The target was a BED-type domain-containing protein, or possibly one domain of it, with the sequence: MAMKKKPPVMTECEVKVRGRWLPCTLFEALVERSELMRCKYCHGPVQALKESSTGARAHIEHLQSHPGCRFPVSKFCGVESKHPLALK

The starting design was an 87-residue minibinder: GSEAEAREFIARLAVKPFAIAGESILRRAQPKNRREYRRARRAIEREYRRTARLVRDSPSQVRRLNALHGLFLEALARELREALARQ

Structure prediction before any mutation:
């Protein structure tokens, strides 16, 4: 397993289009306005954040964290489970 | 209707190749000077023009395309600015 120097962040998710969950890249997520987006692992709702002027890189994050999701790594309890607010 | 929804879905699909191409250009370019920046910018502009022709009859997809385009240009300019600051 390759390990990065920076803590890994979510850079992809899923978007619901015409009743189906489809892959969604970071830049697509940054411009998405009218569709629901969810984590591809725990299915919890997510949002995309732009790169900040102070150096935080663009990424995708949960609206509410869930310790059963591998992201963010710092809060992961070690056992994956579906988000309590998982989107179907 | 479903016909309008299908047209909108097809237009949405036409924007995805631009998103993929623009992200790839950003990742590879890593401009260190204005010449490299302009080369990458032109590559993004070519993809933008190609896509704009495909989605011009869908106002919502034109808005998405333009937003993506703006984000790519902002990211590219930021990379150049950071590279010049290191010199």
């Amino acid at each position: 397993m390759a390990m990065k120097k920076k803590p890994p962040v979510m850079t992809e998710c899923e978007v619901k289009v015409r009743g189906r969950w489809l892959p969604c890249t970071l830049f697509e997520a940054l411009v998405e306005r009218s569709e629901l987006m969810r984590c591809k692992y725990c299915h919890g709702p997510v949002q995309a954040l732009k790169e900040s002027s102070t150096g935080a890189r663009a990424h995708i994050e949960h609206l509410q964290s869930h310790p059963g999701c591998r992201f963010p790594v710092s809060k992961f309890c070690g056992v994956e489970s579906k988000h309590p607010l998982a989107l179907k | 209707g479903s016909e309008a929804e299908a047209r909108e879905f097809i237009a949405r699909l036409a924007v995805k190749p631009f998103a993929i191409a623009g992200e790839s250009i950003l990742r590879r370019a890593q401009p260190k000077n204005r010449r490299e920046y302009r080369r990458a910018r032109r590559a993004i502009e070519r993809e933008y023009r190609r896509t704009a022709r495909l989605v011009r009859d869908s106002p919502s997809q034109v808005r998405r395309l333009n937003a993506l385009h703006g984000l790519f240009l902002e990211a590219l300019a930021r990379e150049l600015r950071e590279a010049l600051a290191r010199q």

The site centred on a target helix bearing the nonpolar Phe27, Leu30 and Val31 alongside the acidic Glu28, flanked by strand residues such as Val17, Pro23 and Thr25 and by charged loops. The binder met it with its first and third helices. No experiment stands behind the structures or binding outcomes described here; all are predictions. Each mutant was made from, and compared with, the best design so far, called the reference.

For R12N, the predicted binding verdict was strongly unfavorable. In the binder's first helix, Arg12 had rested against target Val17 and formed a salt bridge with target Glu32. The mutant could not be placed reliably on the target, perhaps because asparagine was too short and polar to cover the valine.

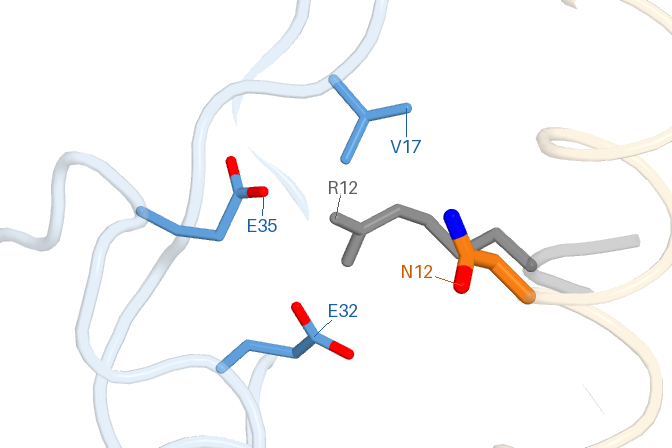
The R12N swap beside target Val17, Glu32 and Glu35, with the old side chain in gray, the new one in orange and target residues in blue. Throughout, dashed lines are the polar contacts of just the one model drawn; the text goes by what most predictions agree on, which may be fewer bonds.

The mutant carrying E23T and R64F was predicted to bind far worse. Binder Glu23, in the first helix, had hydrogen-bonded to target Thr25 and lain against Phe27, whereas Arg64, in the binder's third helix, only grazed target Val31 and Glu32. No dependable complex emerged, and the effects of the two swaps could not be separated.

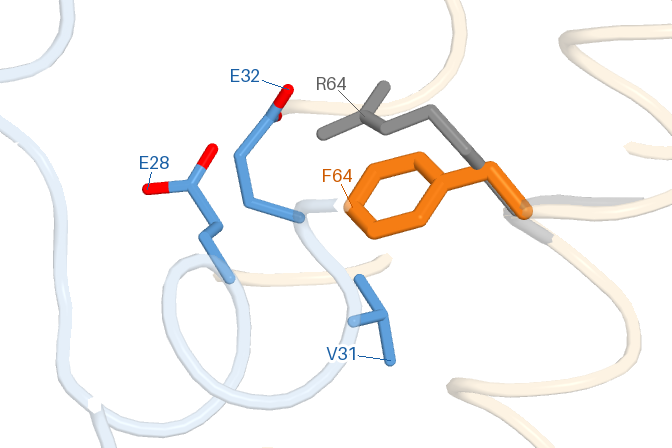
R64F near target Glu28, Val31 and Glu32, with the mutant overlaid on the reference pose.

Introducing E23R with R78N brought a steep decline in predicted binding. The first swap reversed the charge facing target Thr25, and the second removed the third-helix arginine that had paired with target Glu51. Either loss might have explained why the binder's position became uncertain.

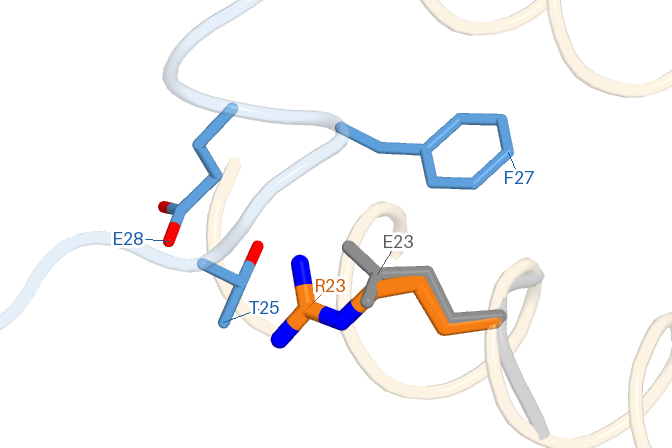
E23R near target Thr25, Phe27 and Glu28, superimposed on the reference pose.

For A67I with L68I, the computed verdict was unfavorable. Both binder positions had touched target Val31 from the third helix, and Leu68 also met target Phe27. The swaps kept the patch nonpolar but changed its shape, with two adjacent side chains now branching close to the backbone. Without a trustworthy model of the complex, neither could be blamed individually.

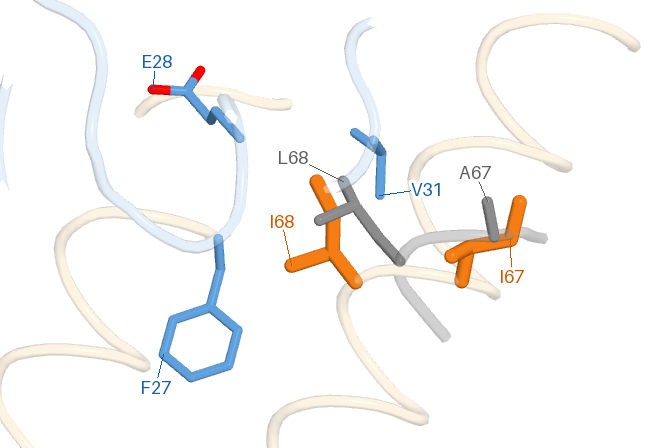
L68I and A67I beside target Phe27, Glu28 and Val31.

The mutant combining K16Y and L26H was expected to bind worse. Binder Lys16 had hydrogen-bonded to the backbone of target Pro23 and formed a salt bridge with Glu28; tyrosine gave up both and simply leaned on target Pro23 and Thr25. Further along the first helix, His26 scarcely reached target Phe27, which leucine had contacted. Binder Phe9 also moved from target Val17 and Arg18 to Arg20, while binder Ala19 and Ile20 picked up target Thr25. The new contacts apparently did not repay the losses.

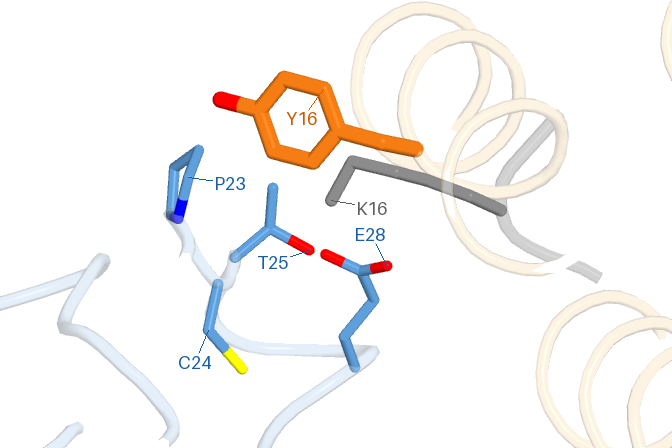
K16Y among target Pro23, Cys24, Thr25 and Glu28.

Introducing E23R alone caused a large drop in predicted binding and left no well-defined complex, so this swap was damaging even with binder Arg78 intact. Glutamate had accepted a hydrogen bond from target Thr25 at the start of the target helix, where negative charge is generally welcome. A longer, positive hydrogen-bond donor was probably a poor substitute.

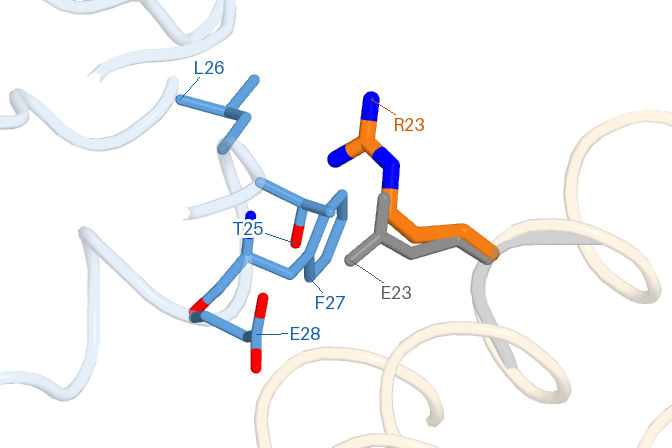
E23R overlaid on the reference pose, with target Thr25, Leu26, Phe27 and Glu28.

The modelled verdict on L71I was strongly unfavorable. From the third helix, binder Leu71 had nestled against target Phe27, Leu30 and Val31, whereas the mutant had no credible placement. Since the two side chains are isomers, the result suggested that this patch was sensitive to shape as well as hydrophobicity.

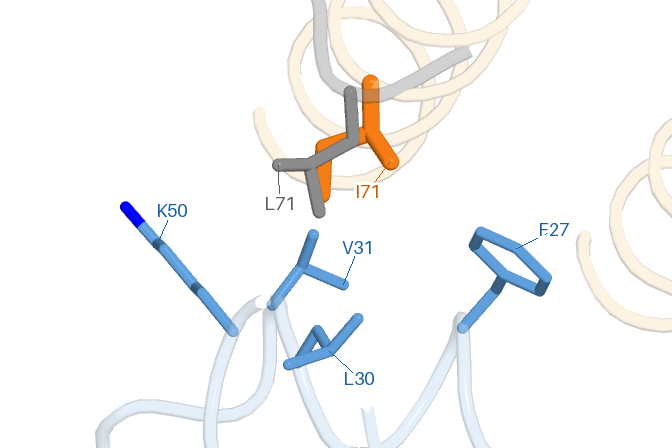
L71I beside target Phe27, Leu30, Val31 and Lys50.

The R64Q mutant was predicted to bind far worse, and its position on the target was unresolved. The marginal contacts of binder Arg64 with target Val31 and Glu32 did not explain so large an effect. Loss of positive charge near an acidic stretch of the target was one possibility.

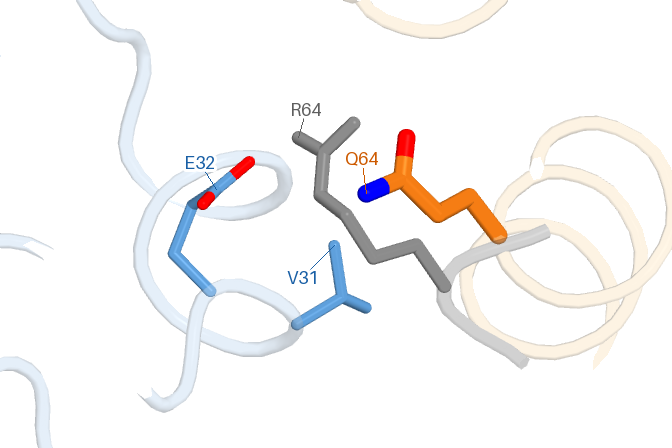
R64Q near target Val31 and Glu32.

Introducing E23Q lowered predicted binding. Glutamine stayed against target Phe27 but lost the hydrogen bond to Thr25. Elsewhere, binder Arg12 gained a salt bridge to target Glu35, and binder Leu68 reached target Glu28, without making up the difference. As glutamine nearly matches glutamate in size, the carboxylate itself seemed to matter.

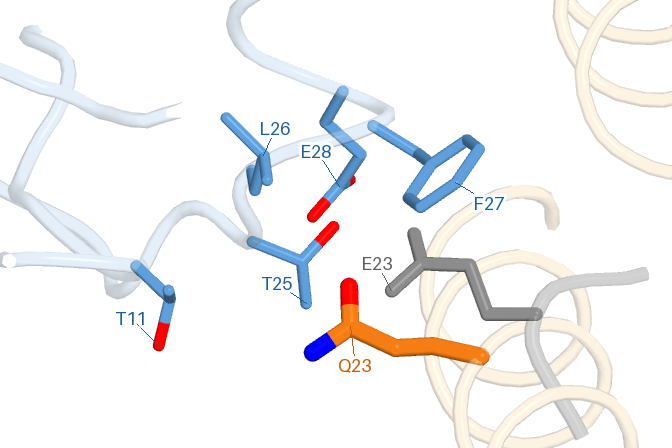
E23Q with target Thr11, Thr25, Leu26, Phe27 and Glu28.

For K16F, the computed verdict was heavily unfavorable, and no reliable arrangement was found. Phenylalanine could supply neither lysine's hydrogen bond to the target Pro23 backbone nor its charge pairing with target Glu28, which pointed to the amino group as the valuable feature.

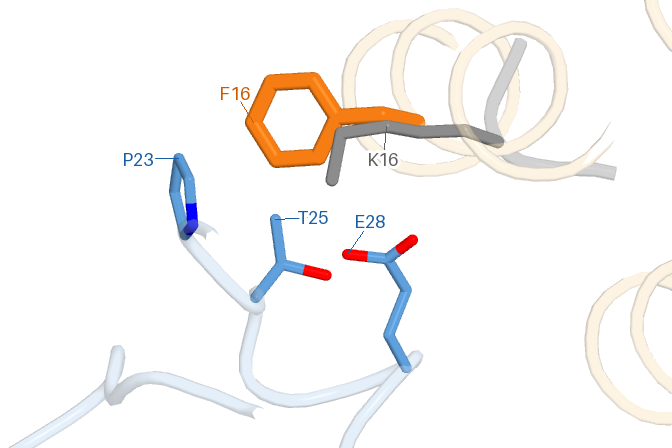
K16F beside target Pro23, Thr25 and Glu28.

The mutant bearing F9Y and K16M was expected to bind far worse and could not be positioned with confidence. Binder Phe9, which had lain against target Val17 and Arg18, acquired a hydroxyl, while methionine kept much of lysine's reach without its charge. The missing amino group fitted the earlier results at binder position 16, although the tyrosine may also have contributed.

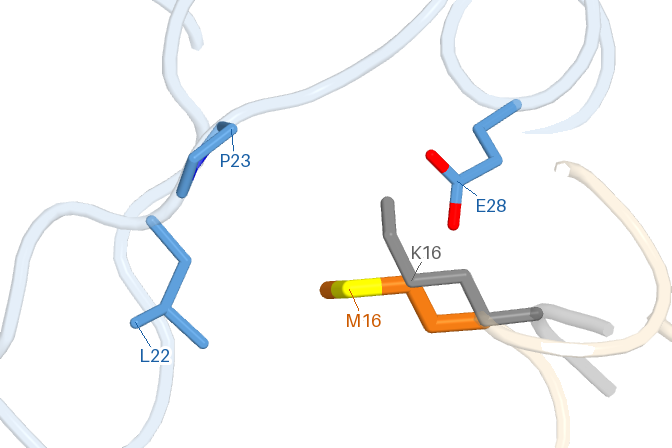
K16M near target Leu22, Pro23 and Glu28.

Introducing F9Q with R12S produced a sharp fall in predicted binding. Both original side chains had covered target Val17 from the binder's first helix. Smaller polar replacements plausibly left that strand exposed, but the modelled complex was too uncertain to confirm this.

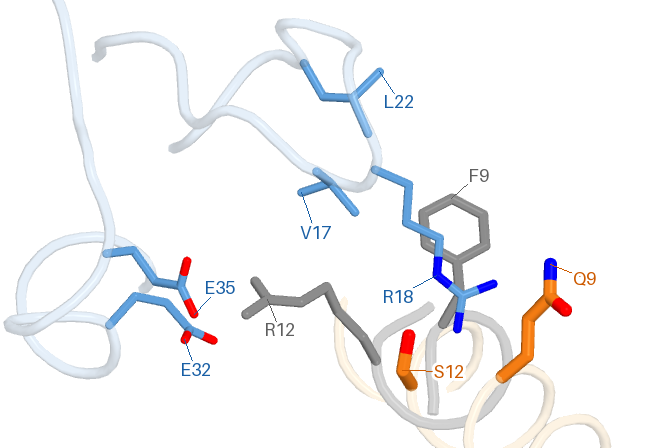
F9Q and R12S with target Val17, Arg18, Leu22, Glu32 and Glu35.

For R64N with L68I, the predicted verdict was strongly unfavorable, with no settled binding geometry. The pair removed a third-helix charge and reshaped the side chain facing target Phe27 and Val31. Given the result for R64Q, losing the arginine might have been sufficient, so little could be concluded about isoleucine.

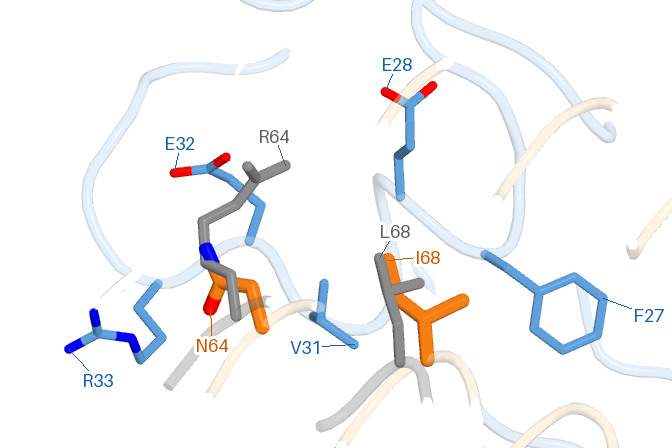
L68I and R64N beside target Phe27, Glu28, Val31, Glu32 and Arg33.

The mutant carrying A67E and F72L was predicted to bind better. Binder Glu67 kept alanine's contact with target Val31 and added a salt bridge to Arg33 in a target loop, while the smaller Leu72 still met target Phe27. Binder Arg64 now also paired with target Glu28. Complementary charges around the nonpolar patch offered a plausible explanation, although neither swap was tested alone. Both were carried forward in the new reference.

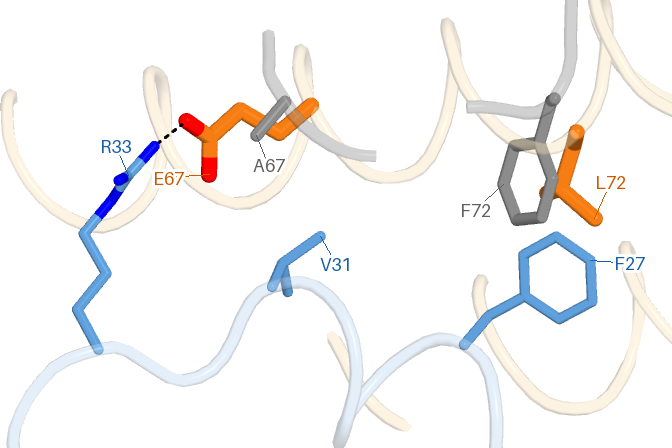
A67E and F72L with target Phe27, Val31 and Arg33.

Introducing L68K led to a large decline in computed binding and an ill-defined complex. Binder Leu68 had sat against target Phe27 and Val31, and burying a charged amino group between these nonpolar residues was probably costly.

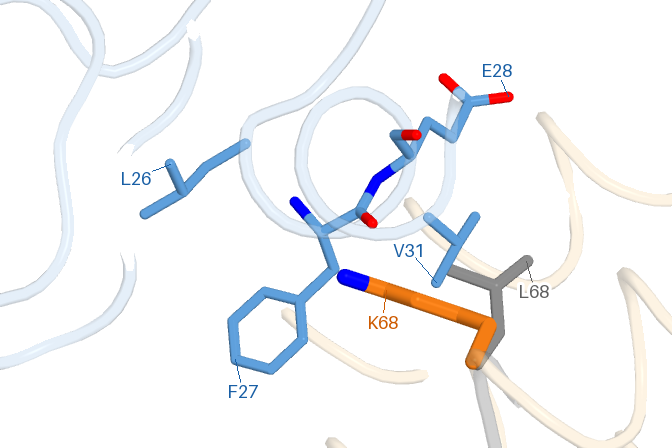
L68K superimposed on the reference pose, near target Leu26, Phe27, Glu28 and Val31.

The predicted verdict on R12Y was favorable. Tyrosine preserved the contact with target Val17 while giving up the salt bridge to Glu32. Set beside the asparagine and serine mutants, this suggested that binder position 12 needed bulk against the valine more than it needed charge. In the third helix, binder Glu79 and Glu82 also gained salt bridges to target Arg57, so part of the benefit may have been indirect. Tyr12 joined the reference.

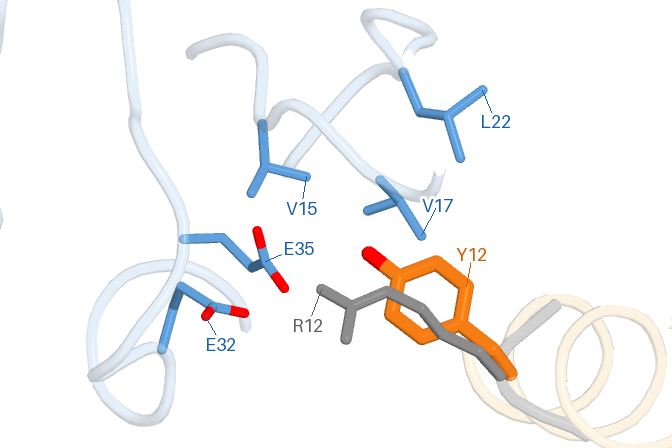
R12Y among target Val15, Val17, Leu22, Glu32 and Glu35.

The mutant combining A19R and E23Y was expected to bind far worse and lacked a convincing placement. In the reference, binder Ala19 fitted against target Glu28, and binder Glu23 hydrogen-bonded to both target Thr25 and the backbone of Phe27. Losing that carboxylate was again a likely cause, though arginine may also have crowded the space around the alanine.

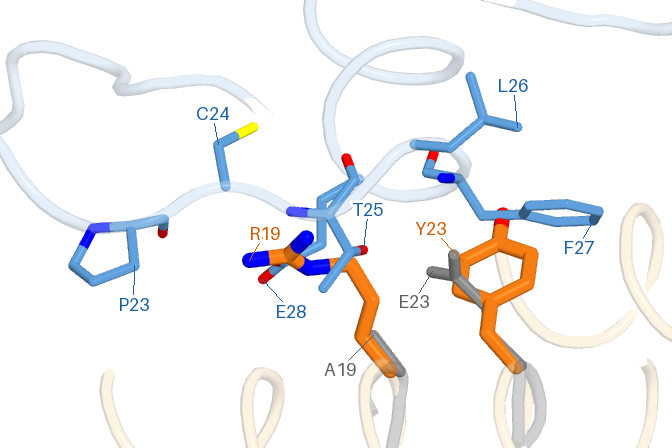
E23Y and A19R overlaid on the reference pose, with target residues Pro23 through Glu28.

Introducing A6Q with L13Y greatly weakened predicted binding. In the binder's first helix, Gln6 only brushed target Arg18, as alanine had. Tyr13 made fuller contact with target Leu22 than leucine did, but binder Phe9 lost the contact it had by then formed with that same residue. The tyrosine may have displaced it, though this exchange hardly accounted for the size of the decline.

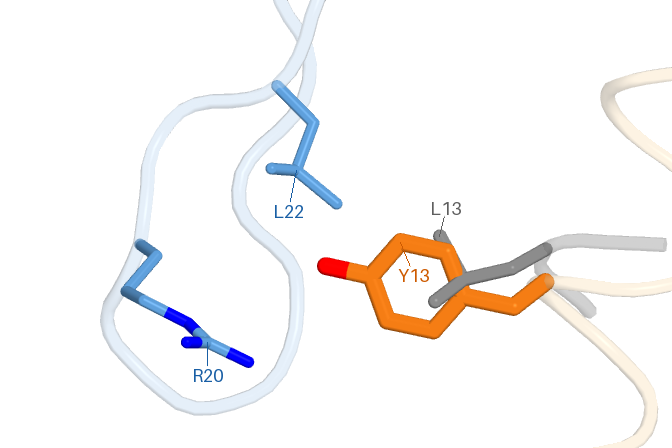
L13Y beside target Arg20 and Leu22.

For E5D with L68I, the computed verdict was favorable, and both swaps were kept. Near the start of the binder's first helix, Asp5 retained the backbone hydrogen bond to target Arg18. Binder Ile68 held on to target Phe27 and Val31 and added Glu28. L68I had earlier appeared in two poorer mutants, so its effect may have depended on its neighbours, now Arg64 and Glu67 in the binder. The gain could not, however, be assigned to either swap alone.

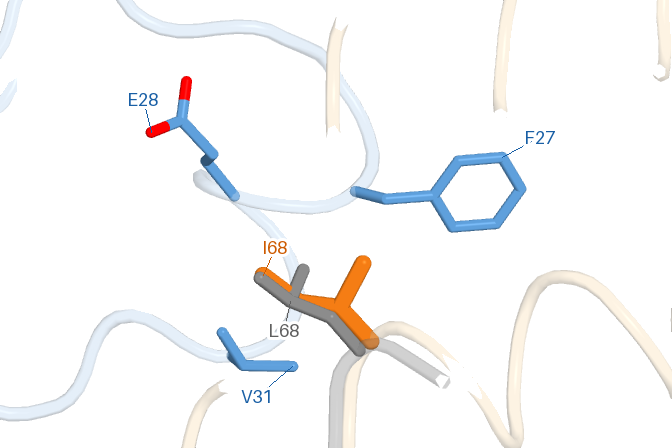
L68I beside target Phe27, Glu28 and Val31.

That mutant was the best design overall. It carried E5D, R12Y, A67E, L68I and F72L, had a confidently modelled interface, and was predicted to bind far better than the starting design. Its sequence was: GSEADAREFIAYLAVKPFAIAGESILRRAQPKNRREYRRARRAIEREYRRTARLVRDSPSQVRRLNEIHGLLLEALARELREALARQ

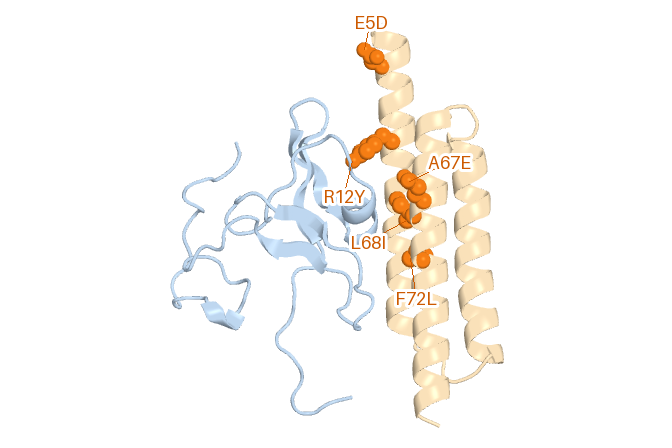
The whole final complex, with the target in pale blue, the binder in pale orange and side chains that differ from the start as orange spheres.

Taken together, the predictions favored a closely fitted nonpolar surface over target Phe27, Leu30 and Val31, supplied by binder Leu26, Ile68, Leu71, Leu72 and Ala75, with aromatic side chains at binder positions 9 and 12 covering target Val17. They also favored two charged anchors in the first helix: lysine at 16 for the target Pro23 backbone and Glu28, and glutamate at 23 for target Thr25 and the adjoining backbone. Around the rim, the preferred design matched charges, pairing binder Arg64 with target Glu28, Glu67 with target Arg33, Arg78 with target Glu51, and Glu79 and Glu82 with target Arg57. The predictions argued against replacing either anchor and, elsewhere on the binder, against removing the charge at 64, placing a short polar residue at 12, putting lysine at 68, or exchanging leucine for isoleucine at 71.